# Mutations in a helical minibinder against a mitochondrial translocase subunit

The starting design is a 79-residue minibinder that lays two helices against its target, a mitochondrial import inner membrane translocase subunit from flowering plants (Mesangiospermae).

Target sequence: MDSSLNSAELQHFISQEKEKAMVNEMVAKLTTVCWDKCITSTPGSKFSSSESTCLSNCAQRYMDMSLIIMKRFQSMQ

Starting design: SERLRRELAGRHLRELMAIWSEFFLEKLREYEAAQAAAPDAGDEEREAAERQLERDIVDKFVELMQRIYAFEHELRMAN

Backbone model:
């Protein structure tokens, strides 16, 4: 049934699934952490400029760390 | 009614997170392909490409957070 996949194809699929899971975890963390940090009042229809700047800075900080972690994960193959 | 609003907001959040995750993966793979196509690129070019990747992803994040924010506002107004 599914035994037609060879080892190289299976490893490629698993590697892509791990990268996808890693990105999904980062997305969830950034969304939760940055929202809690930057959005402290009842939402209006648009972010204020200070809220937008806070979100951008929050994401920048975590993206720097996340890219380092991903490069480290890939080098540990 | 409150429970329904929370459930709809949760679905919307998950949909936007999925959109961002796919965008992130697409940009990451584009970056990786560009590095493989030019393995002799200098450190400055590599660092510039990394900054551009990061900028693209952060800009998308802010855009999607704005869409969540606007959606939350609309749910409150639809009482």
């Amino acid at each position: 049934m599914d035994s037609s996949l060879n080892s190289a194809e299976l490893q490629h699929f698993i590697s892509q699934e791990k990268e996808k899971a890693m990105v999904n975890e980062m997305v969830a963390k950034l969304t939760t952490v940055c929202w809690d940090k930057c959005i402290t009042s009842t939402p209006g229809s648009k972010f204020s400029s200070s809220e937008s700047t806070c979100l951008s800075n929050c994401a920048q900080r975590y993206m720097d760390m996340s890219l380092i972690i991903m490069k480290r994960f890939q080098s540990m193959q | 009614s409150e429970r329904l609003r929370r459930e709809l907001a949760g679905r919307h959040l998950r949909e936007l997170m999925a959109i961002w995750s796919e965008f992130f993966l697409e940009k990451l793979r584009e970056y990786e392909a560009a590095q493989a196509a030019a393995p002799d690129a200098g450190d400055e070019e590599r660092e510039a490409a990394e900054r551009q990747l990061e900028r693209d992803i952060v800009d998308k994040f802010v855009e999607l957070m704005q869409r969540i924010y606007a959606f939350e506002h609309e749910l409150r107004m639809a009482n």

The binder's first helix covers target V23, M26, V27 and L30, while its R29 forms a salt bridge with target E19. The second helix runs from target K71, past M63, L55 and W35, to the target loop spanning T42 to F47.

All structures, and all effects on binding, are computed rather than measured. Each design adds one mutation to the baseline, the best design so far, and only a mutation that improves on the baseline is carried forward.

## M65Y

Binder M65, in the second helix, lies among target T31, W35, F47 and L55. According to the structural model, M65Y greatly decreases binding to the target. The variant cannot be placed reliably, so its contacts are unknown. The site probably suits a flexible, nonpolar side chain better than a rigid, bulky ring.

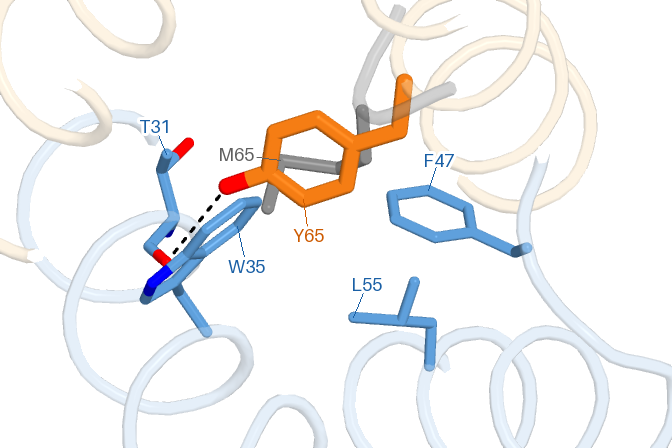
M65Y is shown with the old side chain in gray, the new one in orange, and target T31, W35, F47 and L55 in blue. Throughout, dashed lines are the polar contacts of just the one model drawn; only those that persist from model to model count as bonds in the text.

## W20E

In the first helix, binder W20 rests on target V27 and L30. Of the two, the baseline and the W20E variant, the better predicted binder is the baseline, by a wide margin. No dependable bound structure emerges, but burying a carboxylate against these aliphatic residues is likely to be costly.

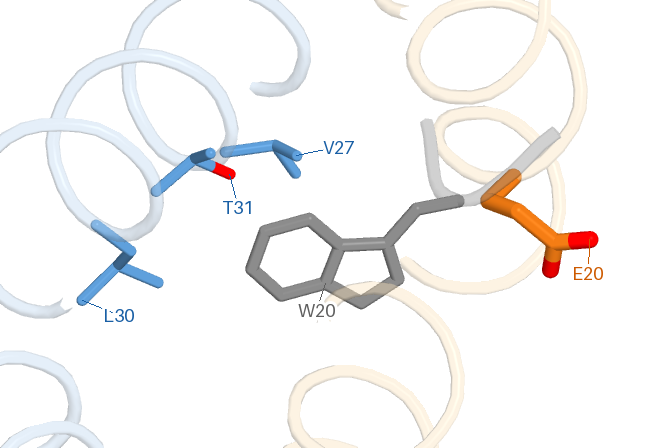
W20E appears beside target V27, L30 and T31.

## V58W

Binder V58, in the second helix, meets target A59, Q60 and M63. V58W seems to diminish predicted affinity. The variant's position on the target is uncertain; plausibly, an indole is too large for the space that valine fills.

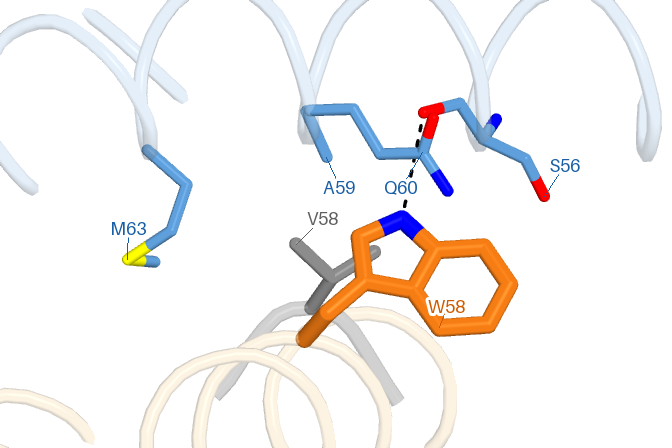
V58W is shown with target S56, A59, Q60 and M63.

## M65R

This mutation replaces the binder methionine that touches target T31, W35, F47 and L55. When M65R is put into the binder, computed affinity for the target falls sharply. The new contacts cannot be assigned with confidence. Arginine is flexible, like methionine, but its charge is presumably unwelcome in so nonpolar a pocket.

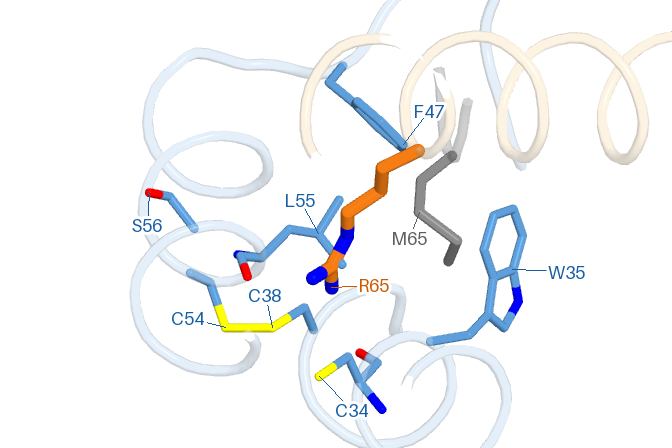
M65R, laid onto the earlier design's pose, appears with target residues including C34, W35, F47 and L55.

## R76S

Near the end of the second helix, binder R76 leans on target T42. R76S probably makes no difference to modelled binding. Serine keeps no stable contact, while binder E54 gains one with target L67, suggesting that the T42 contact is minor or easily offset.

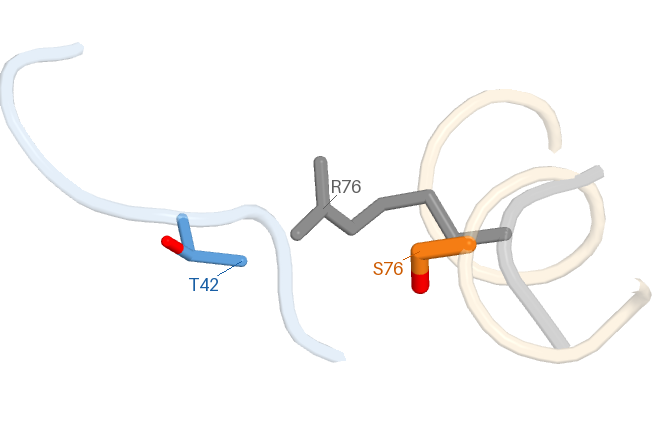
R76S is shown with target T42.

## W20L

W20L substitutes a smaller, aliphatic side chain for the binder tryptophan lying over target V27 and L30. In the prediction, the mutant looks like a large improvement, and it becomes the baseline. Leucine touches only V27, and binder M65 loses target L55, so added contacts do not explain the gain. Leucine may keep the patch nonpolar while letting the helix settle more comfortably.

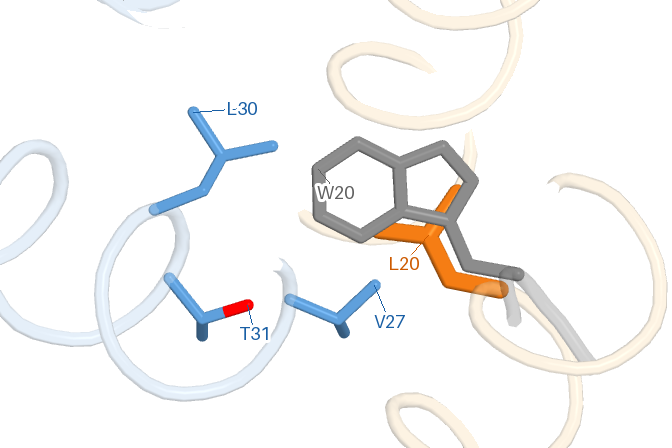
W20L appears beside target V27, L30 and T31.

## L25I

Binder L25, in the first helix, contacts target K20 and V23. According to the structural model, L25I leaves binding essentially unaffected. Isoleucine reaches the same residues, so this site appears indifferent to where the side chain branches.

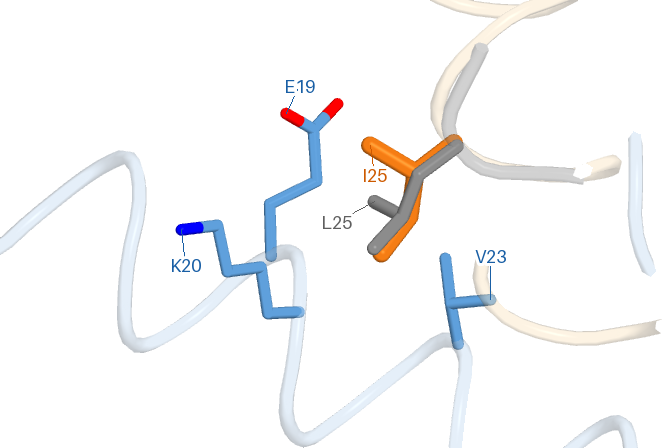
L25I is shown with target E19, K20 and V23.

## Y69P

In the second helix, binder Y69 lies against target W35, I39, P43, K46 and F47, and hydrogen-bonds to E51 and the G44 backbone. Between the baseline and the Y69P variant, neither is predicted to bind better.

Proline touches target P43, S45, K46 and F47 but makes neither hydrogen bond. Binder Q66 trades its bond to the target S45 backbone for one to S52 and leaves K46. Binder R29 gains a bond to the target Q16 backbone, while binder E32 loses its bond to target Q74. These rearrangements may compensate, though they hardly explain why a helix-disrupting residue is tolerated.

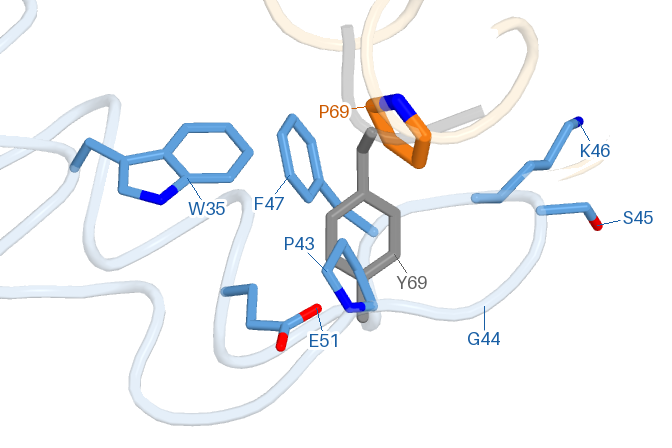
Y69P appears with target W35, P43 to F47, and E51.

## R76K

R76K retains the positive charge where the binder's arginine meets target T42. The mutation seems to leave predicted affinity intact. Lysine keeps that contact, and binder H73 picks up target P43. Together with the serine result, this suggests an undemanding peripheral position.

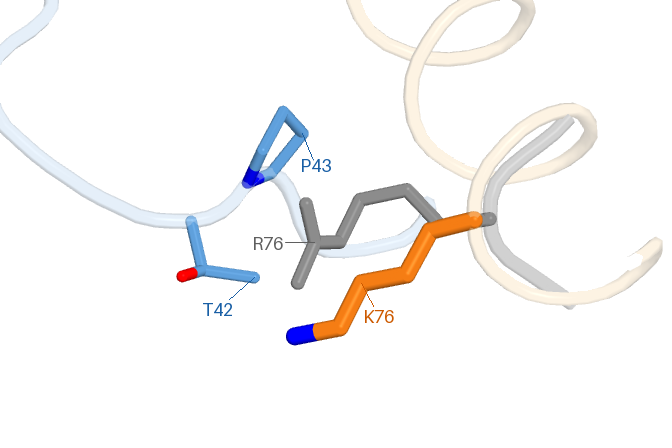
R76K is shown with target T42 and P43.

## L28R

Binder L28, in the first helix, sits against target E19 and M70. When L28R is introduced, expected affinity for the target falls. Arginine keeps both contacts and adds a salt bridge to E19. That pairing may fail to repay the cost of stripping water from a charge beside the target's methionine.

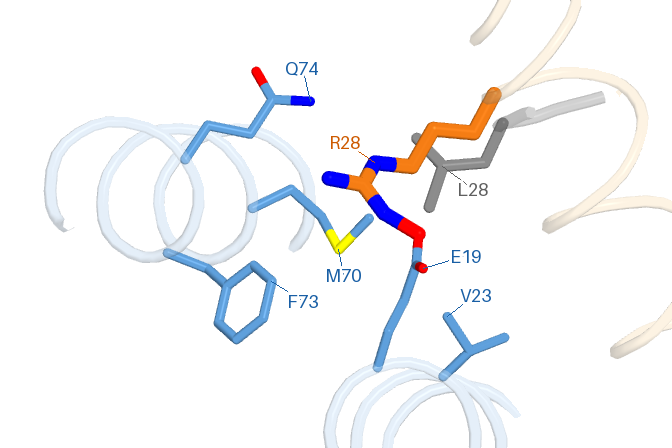
L28R appears among target E19, V23, M70, F73 and Q74.

## M65N

In the current baseline, binder M65 touches target T31, W35 and F47. M65N probably impairs binding severely, judging by the prediction. Asparagine retains W35 and F47 but loses T31. With aromatic, charged and short polar replacements all faring far worse, the pocket appears to need both methionine's fit and its hydrophobicity.

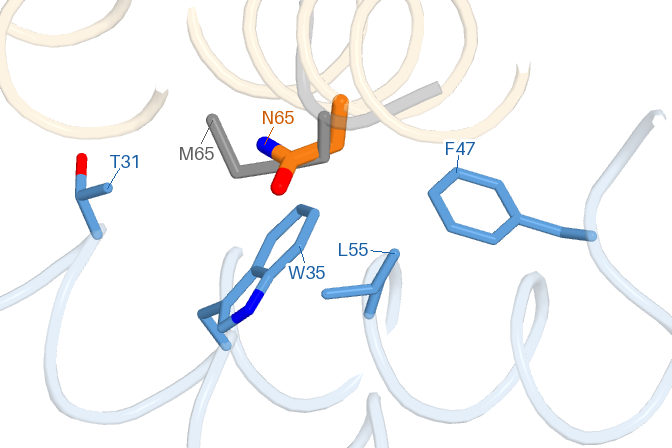
M65N is shown with target T31, W35, F47 and L55.

## E54I

Binder E54, in the second helix, touches target M63 and holds its negative charge close to that of target D64. The E54I mutant looks like an improvement in predicted binding, and the mutation joins W20L in the baseline. Isoleucine contacts target M63, D64 and L67; binder E50 also reaches L67, while binder L25 loses target V23. The likely benefit is the exchange of charge repulsion for nonpolar packing.

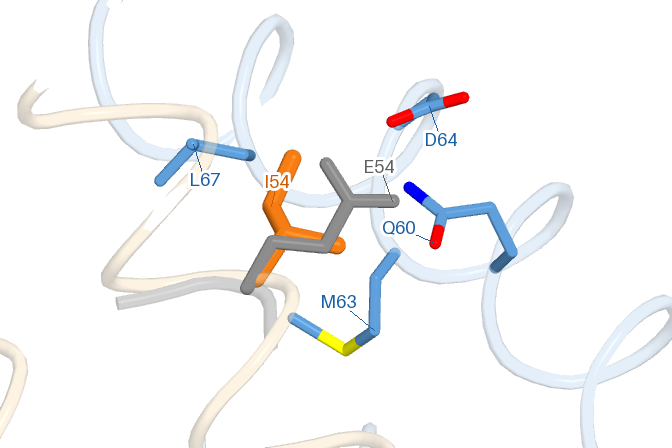
E54I appears beside target Q60, M63, D64 and L67.

## F61L

From the second helix, binder F61 reaches target L30, T31, C34, L55 and A59. According to the structural model, F61L decreases binding. Leucine retains only L30 and A59, and binder V62 loses target S56. The smaller side chain probably underfills this hollow, and new contacts by binder L25, M65 and R76 do not make up for it.

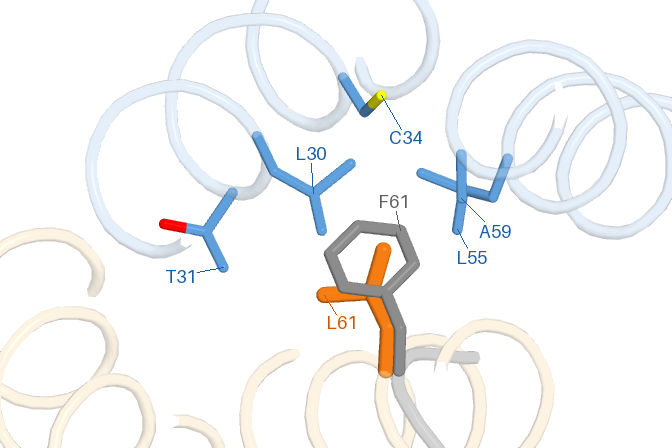
F61L is shown among target L30, T31, C34, L55 and A59.

## L53H

Binder L53, in the second helix, only grazes target L67. Of the baseline and the L53H variant, the better predicted binder is the baseline. Histidine makes no lasting contact, while binder M17 and L25 gain target V27 and V23, respectively. These contacts leave the decline unexplained, although leucine may better stabilize the binder's own helix.

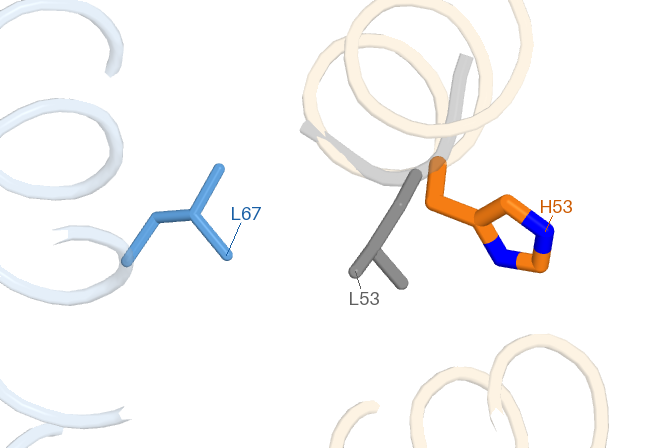
L53H appears with target L67.

## M17V

In the first helix, binder M17 rests on target A28. M17V seems to diminish computed affinity. Valine touches target V27, A28 and T31, but binder F24 loses target M26 and M70, and binder L25 exchanges target E19 for V23. A short, β-branched residue may shift the helix, gaining local contacts at the expense of packing farther along.

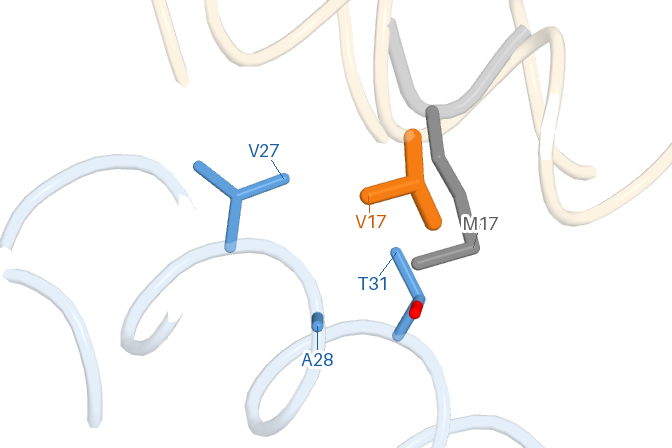
M17V is shown with target V27, A28 and T31.

## I68Q

Binder I68, in the second helix, lies against target W35. When I68Q is put into the binder, predicted affinity rises, and the mutation is carried into the baseline. Glutamine keeps the W35 contact, while binder L13 gains target T31 and binder M17 gains target V27. An unbranched polar residue may suit the pocket's rim and allow the first helix to sit closer.

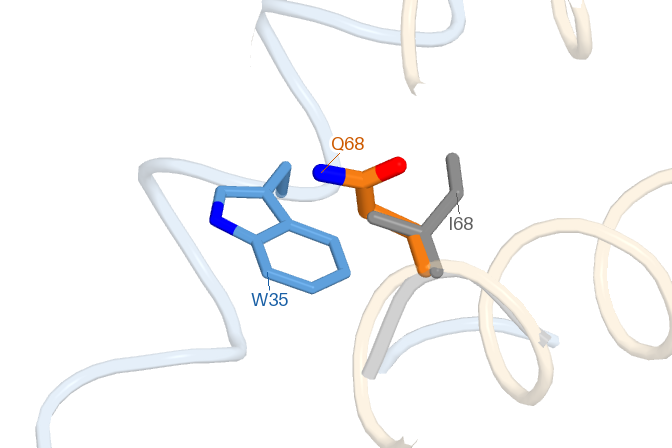
I68Q appears beside target W35.

## L13R

Binder L13, in the first helix, now touches target T31. L13R probably makes no difference to modelled binding. Arginine hydrogen-bonds to the T31 backbone and lies against target W35, gains that may merely balance the cost of partly burying its charge.

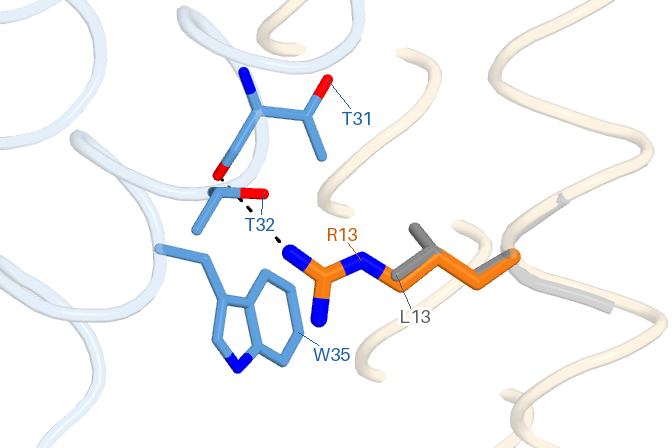
L13R is shown with target T31, T32 and W35.

## A70S

In the second helix, binder A70 just brushes target G44 and S45. In predicted binding, the A70S mutant looks like an even trade. Serine forms a hydrogen bond to the target S45 backbone as binder Q66 loses its own, so one bond apparently substitutes for the other.

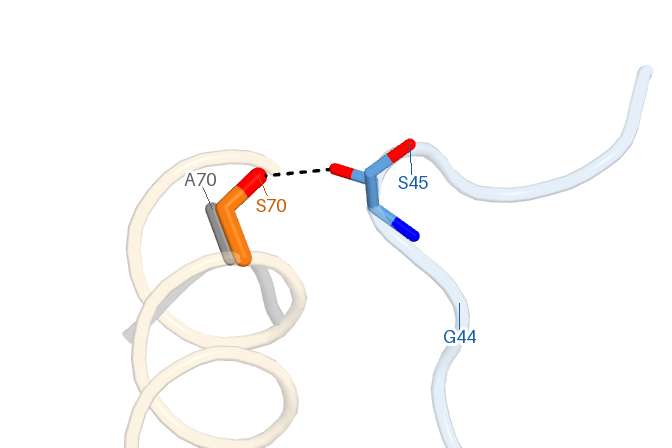
A70S appears beside target G44 and S45.

## The design carrying W20L, E54I and I68Q

The best design of the series combines W20L, E54I and I68Q, and is predicted to bind far better than the starting design.

Final design: SERLRRELAGRHLRELMAILSEFFLEKLREYEAAQAAAPDAGDEEREAAERQLIRDIVDKFVELMQRQYAFEHELRMAN

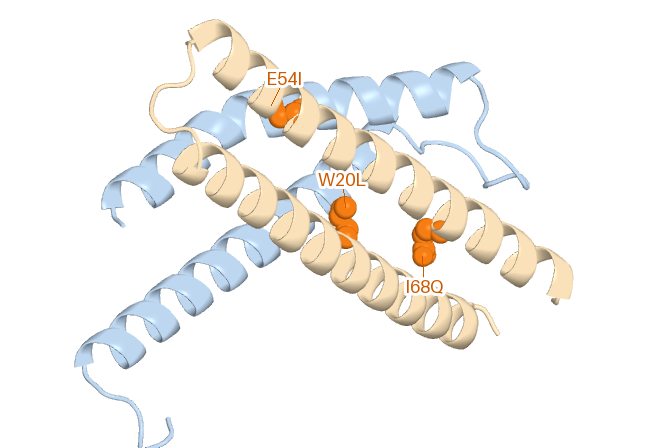
The whole final complex shows the target in pale blue and the binder in pale orange, with the side chains changed by W20L, E54I and I68Q as orange spheres.

Against this target, the predictions favor a closely fitted nonpolar core. It is carried by a flexible methionine at binder position 65, against target T31, W35 and F47, and a phenylalanine at 61, against target L30, C34 and L55. Around them, the binder does best with leucine at 20 and 28, methionine at 17, a compact valine at 58, and isoleucine rather than an acid at 54, near target D64. Leucine is also preferred to histidine at 53, despite scarcely reaching the target.

The edges accept more polar chemistry. Glutamine is favored at binder position 68, and positions 13, 25, 69, 70 and 76 tolerate the replacements tried. Binder F24 supplies broad packing, Q66 bonds to the target loop, and R29 and E50 form salt bridges, although no mutation tests their importance.

The predictions disfavor charge at binder positions 20, 28 and 65, bulky rings at 20, 58 and 65, and the smaller side chains tried at 17, 61 and 65. They reward side chains that match the size and polarity of their site more consistently than they reward an added salt bridge or hydrogen bond.